# A nanobody against the basic strands and proline loop of a DUF3540 protein

Target, a DUF3540 domain-containing protein from Myxococcota: MSDSSASSEGARGAHLAWAKGGTAELVSLADDAIVLRSTTPAPPGARLEATFEGRAVKIKSHGTHKEADGSFTLKGRLVDANRELRDALARVAQGVG

Starting binder, a nanobody of 118 residues: QVQLVESGGGLVQAGGSLRLSCVVSGSISDYYAFGWYRQAPGKQRELVAAIDDDGDLYYVDSVKGRFTISKDNAKKTVYLQMNSLKPEDTADYFCNLNQFDEGGTSVWGQGTQVTVSS

The predicted pose of the binder on its target:
């Protein structure tokens, strides 16, 4: 009976759900600076709301770049994020599950 | 119903300056950001600069220190001051308005060409 300690690969589904539809995968987080791979674009200054693990996430977009596969790399900053949310996002960004 | 008209493009030597203007007709009270984008032949349209309703400024790295976005709400005009122009700045420049997300409306102008000769 092997230990099924899952690798971080098994937890790589979409991690944020946009309030207006679509999803995003967290790429990185440093302080308030966040990078996401998103199914939808967002122009600079857009105020975005999402849910992550039952928590509200507010992000101010710094713009998106469309990737060859049709997804978007979104850079932005967290708005009003508390320590618990930051820690939860940082854990996922490091790939630890 | 909202329209954007860009002006100020033209031919300029490298190292020169241009000031682009974008005049907005119609109501702009529901917009959260004004922006300038550019598109060179064969490339995707890219952000150049934006200013939002909080006064935050956004610039692509390649223009930081050289370009300045500003707005004059009384004149309903957004400006892009472009200094120290380089041939790689050659592109069609487009003004853009983004509405608060009550329908996701984005308004674009027809563009103004900037050509920077070496």
């Amino acid at each position: 009976m092997s230990d099924s300690s899952a690798s971080s690969e098994g937890a790589r589904g979409a991690h944020l759900a946009w309030a207006k539809g679509g999803t995003a995968e967290l790429v990185s987080l440093a302080d308030d600076a966040i990078v996401l791979r998103s199914t939808t674009p967002a122009p600079p200054g857009a105020r975005l709301e999402a849910t992550f693990e039952g928590r509200a996430v507010k992000i101010k977009s710094h713009g998106t770049h469309k990737e060859a596969d049709g997804s978007f790399t979104l850079k932005g900053r967290l708005v009003d994020a508390n320590r618990e949310l930051r820690d939860a996002l940082a854990r996922v960004a490091q790939g630890v599950g | 119903q909202v329209q954007l008209v860009e002006s100020g493009g033209g031919l300029v030597q490298a190292g020169g300056s241009l000031r682009l203007s974008c005049v907005v007709s119609g109501s702009i009270s529901d917009y959260y950001a004004f922006g300038w984008y550019r598109q060179a032949p064969g490339k995707q349209r890219e952000l150049v600069a934006a200013i939002d309703d909080d006064g935050d400024l956004y610039y692509v790295d390649s223009v930081k220190g050289r370009f300045t976005i500003s707005k004059d709400n009384a004149k309903k005009t957004v400006y892009l001051q472009m200094n120290s122009l380089k041939p790689e700045d050659t592109a069609d420049y487009f003004c853009n308005l983004n509405q608060f997300d009550e329908g996701g409306t984005s308004v674009w102008g027809q563009g103004t060409q900037v050509t920077v000769s070496s």

## The site and the starting contacts

DUF3540 is a domain of unknown function. The surface in question has two characters. A loop, Pro41 to Pro44, offers a nonpolar, proline-rich edge. Beside it, strands present a strongly basic face built from Arg47, Lys60, Lys66, Lys75 and Arg77, with His62 and His65 among them.

The starting nanobody addressed both. In its CDR2, Asp52, Asp53, Asp54 and Asp56 formed salt bridges with the target's Arg47, Lys60 and Arg77, while Ala50 and Tyr58 lay against Pro44. Tyr32 of CDR1 covered Gly45 and Ala46, framework Leu47 touched Pro44, and Asn98 of CDR3 met Pro43. Binder residues are numbered sequentially along the chain shown.

All the structures here, and every effect on binding, were computed by a model that predicts structure; none was measured at the bench. Substitutions were tried in rounds, each on the working design, meaning the best one so far.

## CDR1 and CDR2 at Pro44 and the basic strands

The first round combined Ala33→Ile/Asp56→Ser/Tyr58→Leu, and the variant ranked far lower, so the starting nanobody remained the working design. Ala33 had only grazed the target's Pro44, Asp56 had bridged Lys60 and Arg77, and Tyr58 had covered Pro44, Gly45 and His62. The model could not place the variant reliably, so its new contacts cannot be read. Losing the charge at 56 probably hurt, since serine cannot form a salt bridge, but the three changes were not separated.

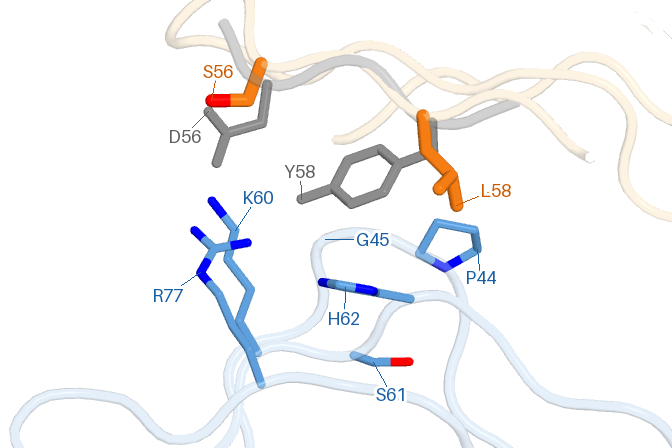
Close-up of Tyr58→Leu and Asp56→Ser, the variant laid onto the earlier design's pose, with old side chains gray, new ones orange and target residues, including Pro44, His62, Lys60 and Arg77, blue. Here and below, any dashes link polar atoms that lie close in one sampled model; the description keeps to bonds found in a majority of the models.

Asp56→Phe/Phe100→Leu came next and also ranked far lower; the working design stayed as it was. Again there was no dependable placement to inspect. Before the change, Asp56 held the target's Lys60 and Arg77, and Phe100 in CDR3 only skimmed Arg47. A likely reason is that phenylalanine put an uncharged ring where two basic residues had been paired with an acid.

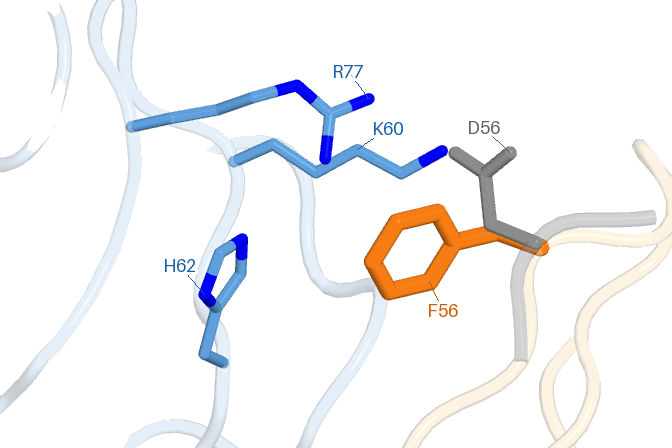
Close-up of Asp56→Phe, the variant laid onto the earlier design's pose, with target residues Lys60, His62 and Arg77.

Ala33→Ser was tried alone. It ranked higher and became the working design. Where alanine had made only slight contact with Pro44, the serine side chain hydrogen-bonded to that residue's backbone. The surroundings shifted too: Tyr31 now touched Arg47 and Phe100 reached Pro43 and Gly45, while Tyr32 let go of Gly45 and Ala46. The small polar side chain plausibly accounts for the predicted gain, as it adds a hydrogen bond with little extra bulk.

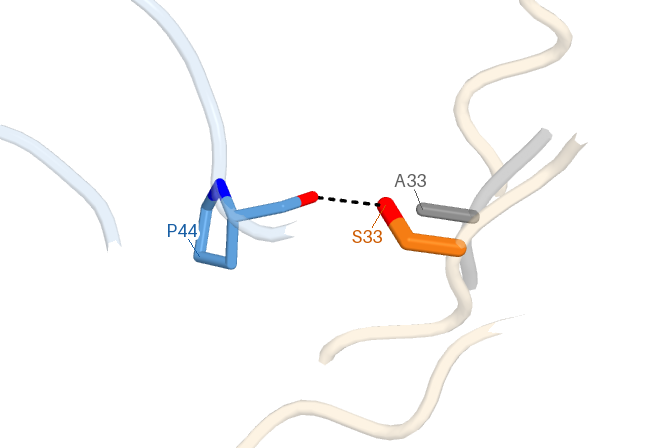
Close-up of Ala33→Ser with target residue Pro44.

The following round, Ser33→Met/Asp56→Tyr, ranked lower, and the working design was kept. Met33 gave up the hydrogen bond and lay against Pro44 and Gly45 instead. Tyr56 lost both salt bridges, though it touched Pro44 and His62 and hydrogen-bonded to the backbone of His62. The binder also settled in a different pose, so the old and new contacts are not a like-for-like comparison. The new contacts may not have made up for the lost charge pairing, but the two substitutions cannot be told apart.

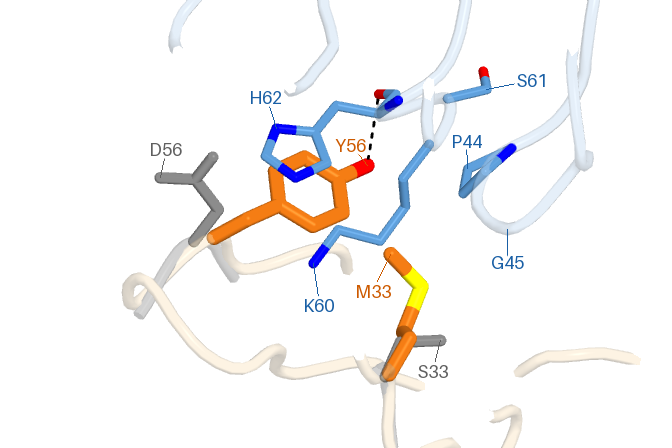
Close-up of Ser33→Met and Asp56→Tyr, the old binder laid onto the new pose, with target residues Pro44, Gly45, Lys60, Ser61 and His62.

## CDR2 position 56 and the tip of CDR3

Asp56→Glu/Gly104→Trp ranked higher and was carried forward. Glu56 kept the salt bridges to the target's Lys60 and Arg77 and added a hydrogen bond with His62. In CDR3, Gly104 had made no lasting contact, whereas Trp104 covered Ala42, Pro43 and Ala46. Tyr31 lost its contact with Arg47, and Tyr58 its contact with Pro44. Both new side chains suit their surroundings, an acid among bases and a large aromatic ring on a nonpolar patch, but the round does not show which one mattered.

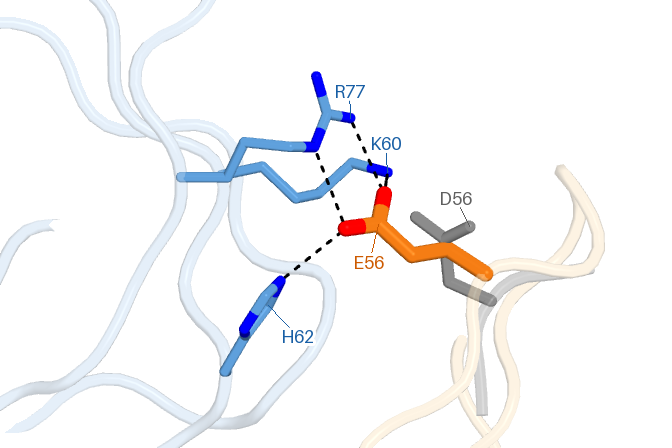
Close-up of Asp56→Glu with target residues Lys60, His62 and Arg77.

Phe100→Leu, this time alone, ranked level with the working design, which was retained. Phenylalanine had rested on Pro43, Gly45 and Ala46, and leucine rested on the same three. The spot seems to accept either nonpolar side chain.

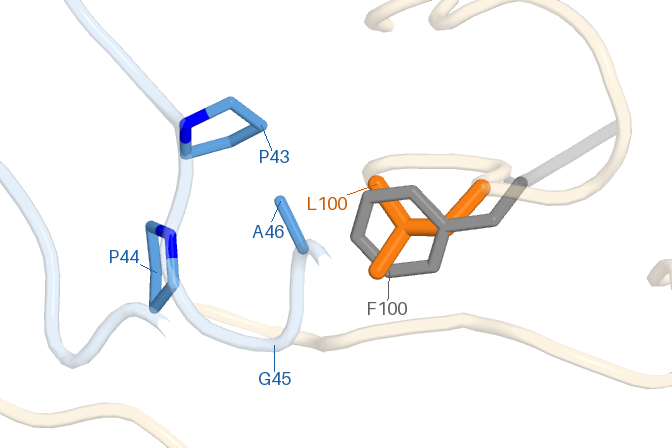
Close-up of Phe100→Leu with target residues Pro43, Pro44, Gly45 and Ala46.

Glu56→Ser/Trp104→Val ranked far lower and was not adopted. Ser56 kept only a hydrogen bond to Arg77, losing the salt bridges to Lys60 and Arg77 as well as the bond with His62. Val104 still touched Pro43 but no longer Ala42 or Ala46. Charge was lost at one position and nonpolar surface at the other, and either loss, or both, could lie behind the predicted drop.

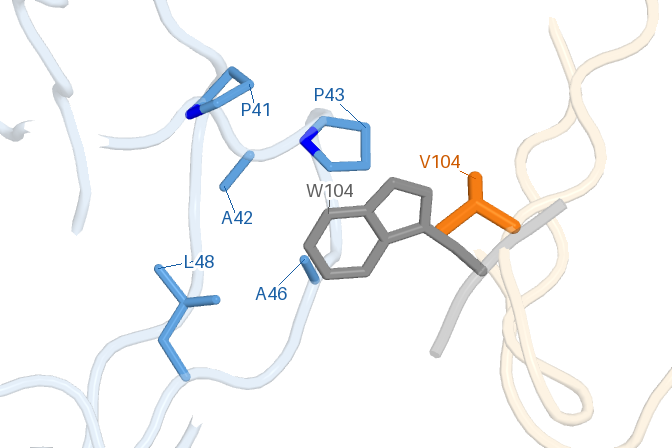
Close-up of Trp104→Val with target residues Pro41, Ala42, Pro43, Ala46 and Leu48.

With Tyr31→His/Ser33→Met, both in CDR1, the variant ranked far lower and the working design stood. Tyr31 had made only passing contact with Arg47, while Ser33 had its hydrogen bond to the backbone of Pro44. The variant could not be placed with any confidence. Methionine cannot replace the serine's hydrogen bond, which may be part of the reason; the share due to histidine is unknown.

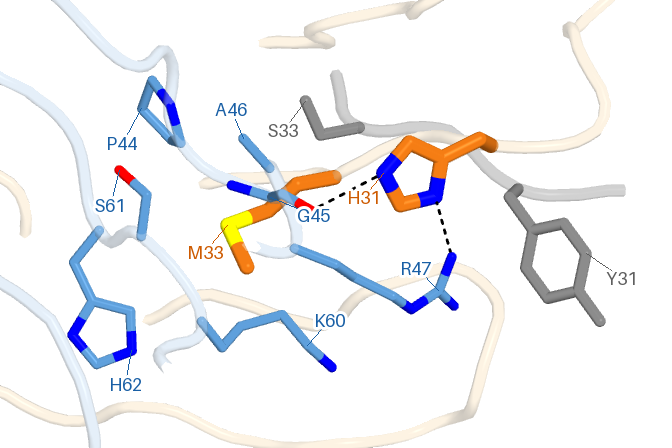
Close-up of Ser33→Met and Tyr31→His with target residues including Pro44, Gly45, Arg47 and His62.

## CDR3 against Pro43

Asn98→Tyr ranked lower, leaving the working design in place. Tyr98 still lay on the target's Pro43, as asparagine had, and Tyr58 even regained Pro44 and Gly45. Against that, framework Gln44 lost its hydrogen bond to the backbone of Lys66. The bulkier side chain may have nudged the binder enough to break that distant contact.

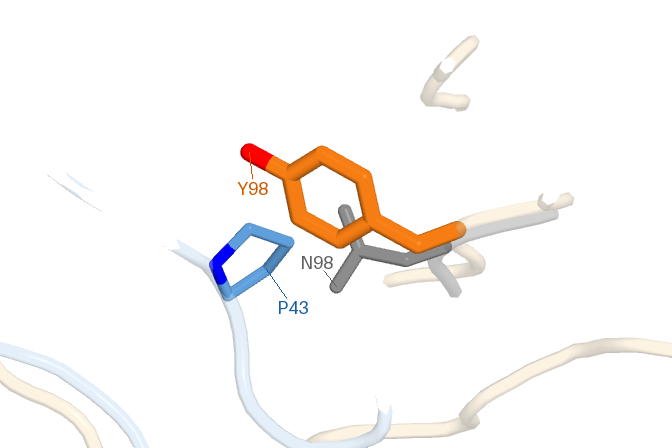
Close-up of Asn98→Tyr with target residue Pro43.

Tyr58→Glu/Trp104→Tyr ranked far lower, and the working design did not change. Tyr58 had touched His62 and Lys75; Glu58 kept only His62 and formed no salt bridge despite its charge. Tyr104 held Pro43 but lost Ala42 and Ala46, and Gln44 again lost the backbone of Lys66. The smaller ring at 104 probably covered less of the nonpolar patch, though the change at 58 may have contributed just as much.

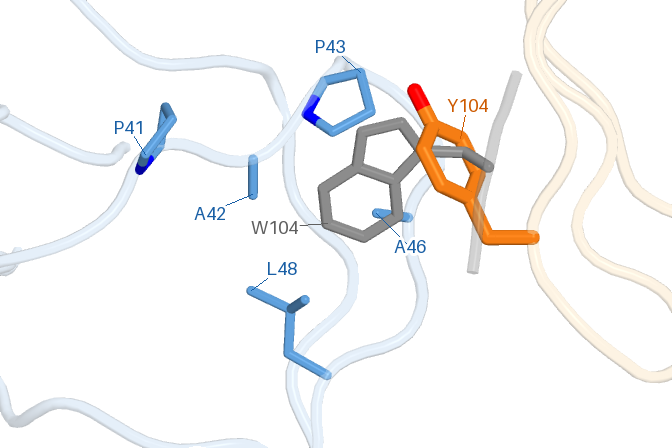
Close-up of Trp104→Tyr with target residues Pro41, Ala42, Pro43, Ala46 and Leu48.

Asn98→Leu, a single substitution, ranked far lower and was set aside. Leu98 touched Pro43 and also Ala46, Tyr32 gained Ala46 and Arg47, and Tyr58 gained Pro44. Yet Phe100 lost Pro43 and Gly45, and Gln44 lost the backbone of Lys66. Leucine seems to have taken over space that Phe100 had used, but the mix of gains and losses does not fully explain so large a fall.

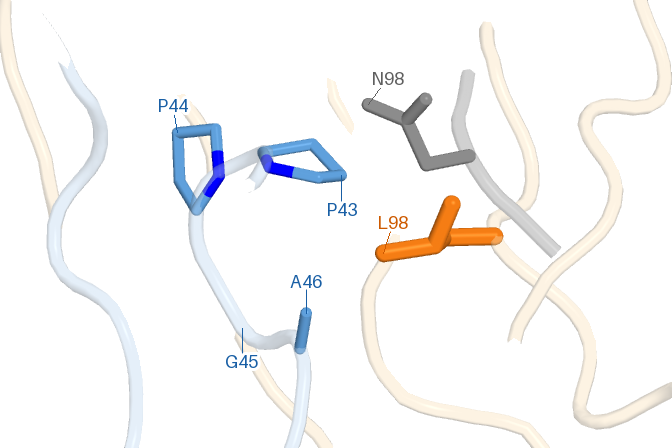
Close-up of Asn98→Leu with target residues Pro43, Pro44, Gly45 and Ala46.

Asp54→Gln/Phe100→Tyr ranked far lower, so nothing was carried forward. Gln54 still reached Arg47 and Lys60, but through hydrogen bonds in place of salt bridges. Tyr100 kept all the contacts of phenylalanine and added a hydrogen bond to the backbone of Pro44. Elsewhere, Glu56 lost its hydrogen bond with His62, and Trp104 lost Ala42 and Ala46. The missing charge at 54 is a reasonable suspect, but tyrosine at 100 was never tested separately.

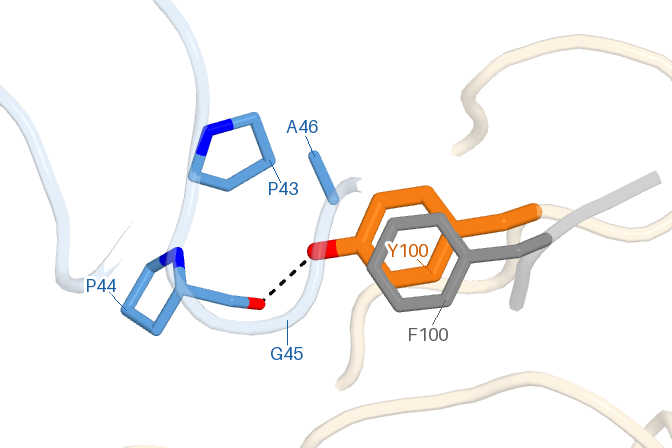
Close-up of Phe100→Tyr with target residues Pro43, Pro44, Gly45 and Ala46.

## CDR1, CDR2 and CDR3 around Arg47

Tyr31→Gln/Gly55→Asp/Phe100→Leu ranked higher and became the working design. Gln31 lay against the target's Arg47, which Tyr31 had only brushed. Asp55, like the glycine before it, made no lasting contact. Leu100 kept Pro43 and Gly45 but not Ala46. Because Phe100→Leu had ranked level by itself, the gain probably needed one or both of the other substitutions, and the contacts do not say which.

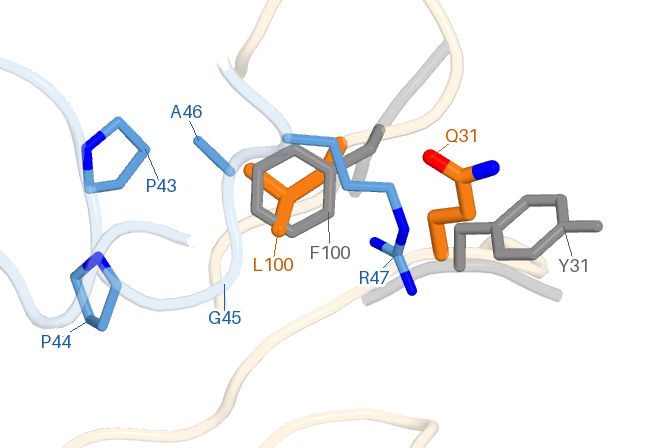
Close-up of Phe100→Leu and Tyr31→Gln with target residues Pro43, Pro44, Gly45, Ala46 and Arg47.

Ser33→Glu/Asp53→Thr/Leu100→Ile then ranked far lower, and the working design was kept. It had relied on Ser33 for the hydrogen bond to the backbone of Pro44, on Asp53 for a salt bridge with Arg47, and on Leu100 for contact with Pro43 and Gly45. The variant had no trustworthy placement. Threonine's lack of charge opposite Arg47 may have contributed, but three simultaneous changes leave the cause open.

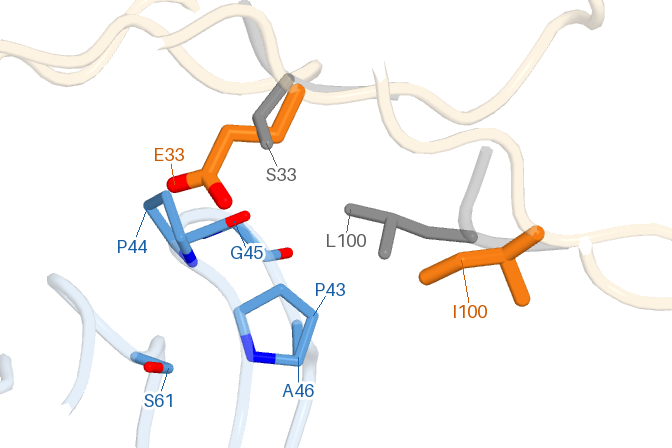
Close-up of Ser33→Glu and Leu100→Ile, the variant laid onto the earlier design's pose, with target residues including Pro43, Pro44, Gly45 and Ala46.

## The CDR2 strand over Lys60 and His62

Leu57→Ile ranked level, and the working design stayed. Leu57 had only a marginal contact with the target's His62, and Ile57 had none that lasted. With so little at stake there, a swap between two nonpolar side chains of similar size would be expected to matter little.

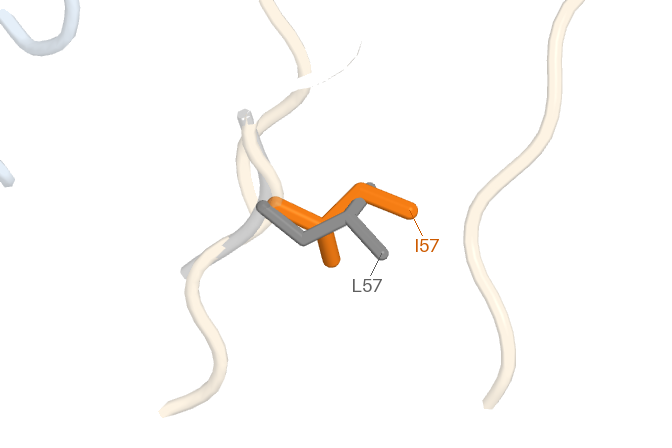
Close-up of Leu57→Ile, with no target residue close enough to be drawn.

Asp52→Tyr, also alone, ranked far lower and was not adopted. Asp52 had formed a salt bridge with Lys60. Tyr52 touched more of the target, namely Pro44, Gly45, Lys60 and His62, and hydrogen-bonded to the backbone of Ser61. Around it, however, Ala50 lost Pro44, Asp54 lost its salt bridge with Arg47, and Glu56 lost some of its contact with Arg77. Replacing a small acid with a large neutral ring apparently cost more in charge pairing than the added contact returned.

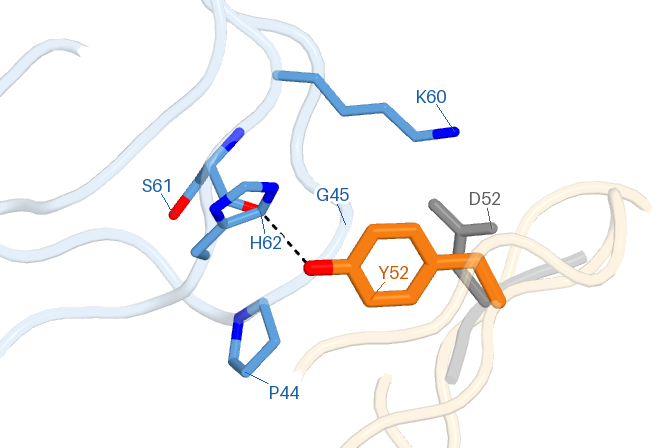
Close-up of Asp52→Tyr with target residues Pro44, Gly45, Lys60, Ser61 and His62.

Tyr58→Phe ranked level, and the working design was again retained. Phe58 stayed on His62 but lost Lys75. The two side chains differ only by a hydroxyl group, which seems to matter little here.

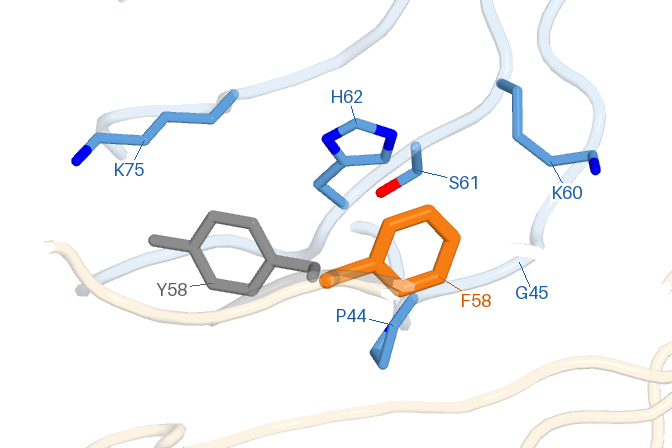
Close-up of Tyr58→Phe with target residues including Pro44, His62 and Lys75.

## The final complex

The best design overall was therefore the one set by Tyr31→Gln/Gly55→Asp/Phe100→Leu, which also carried Ala33→Ser and Asp56→Glu/Gly104→Trp. It ranked far higher than the starting nanobody, and the model placed it with confidence. Whether it binds in reality is unknown.

Final binder: QVQLVESGGGLVQAGGSLRLSCVVSGSISDQYSFGWYRQAPGKQRELVAAIDDDDELYYVDSVKGRFTISKDNAKKTVYLQMNSLKPEDTADYFCNLNQLDEGWTSVWGQGTQVTVSS

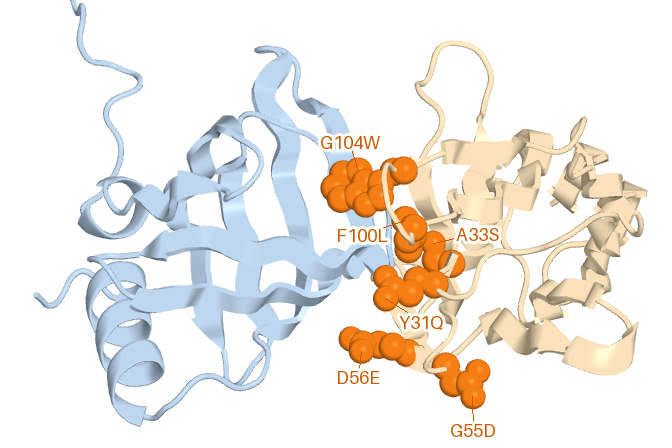
The whole final complex, target pale blue and binder pale orange, with the side chains that differ from the start shown as orange spheres.

## What this target wants from a binder

Above all, the predictions favor acids in CDR2 facing the basic strands. Asp52 pairs with Lys60, Asp53 with Arg47, Asp54 with both, and Glu56 with Lys60 and Arg77. The evidence is clearest at 52, where tyrosine alone ranked far lower. At 53, 54 and 56, every neutral replacement also ranked lower, but always alongside another substitution.

Position 33, beside Pro44, favors a small polar side chain. Serine was better than alanine by itself, while isoleucine, methionine and glutamate appeared only in combinations that ranked lower.

In CDR3, position 98 favors asparagine on Pro43, since tyrosine and leucine each ranked lower alone. Position 100 wants a nonpolar side chain, with phenylalanine and leucine about equal. Position 104 appears to favor tryptophan over Ala42, Pro43 and Ala46; valine and tyrosine covered less, although no round isolated this position.

Position 58 accepts tyrosine or phenylalanine, and position 57 leucine or isoleucine. Glutamine at 31 and aspartate at 55 came in with a round that ranked higher, but their separate worth is unresolved.

What the predictions advise against is trading an acid for a neutral side chain over the basic strands, even one that touches more of the target, and adding bulk at 33 or 98.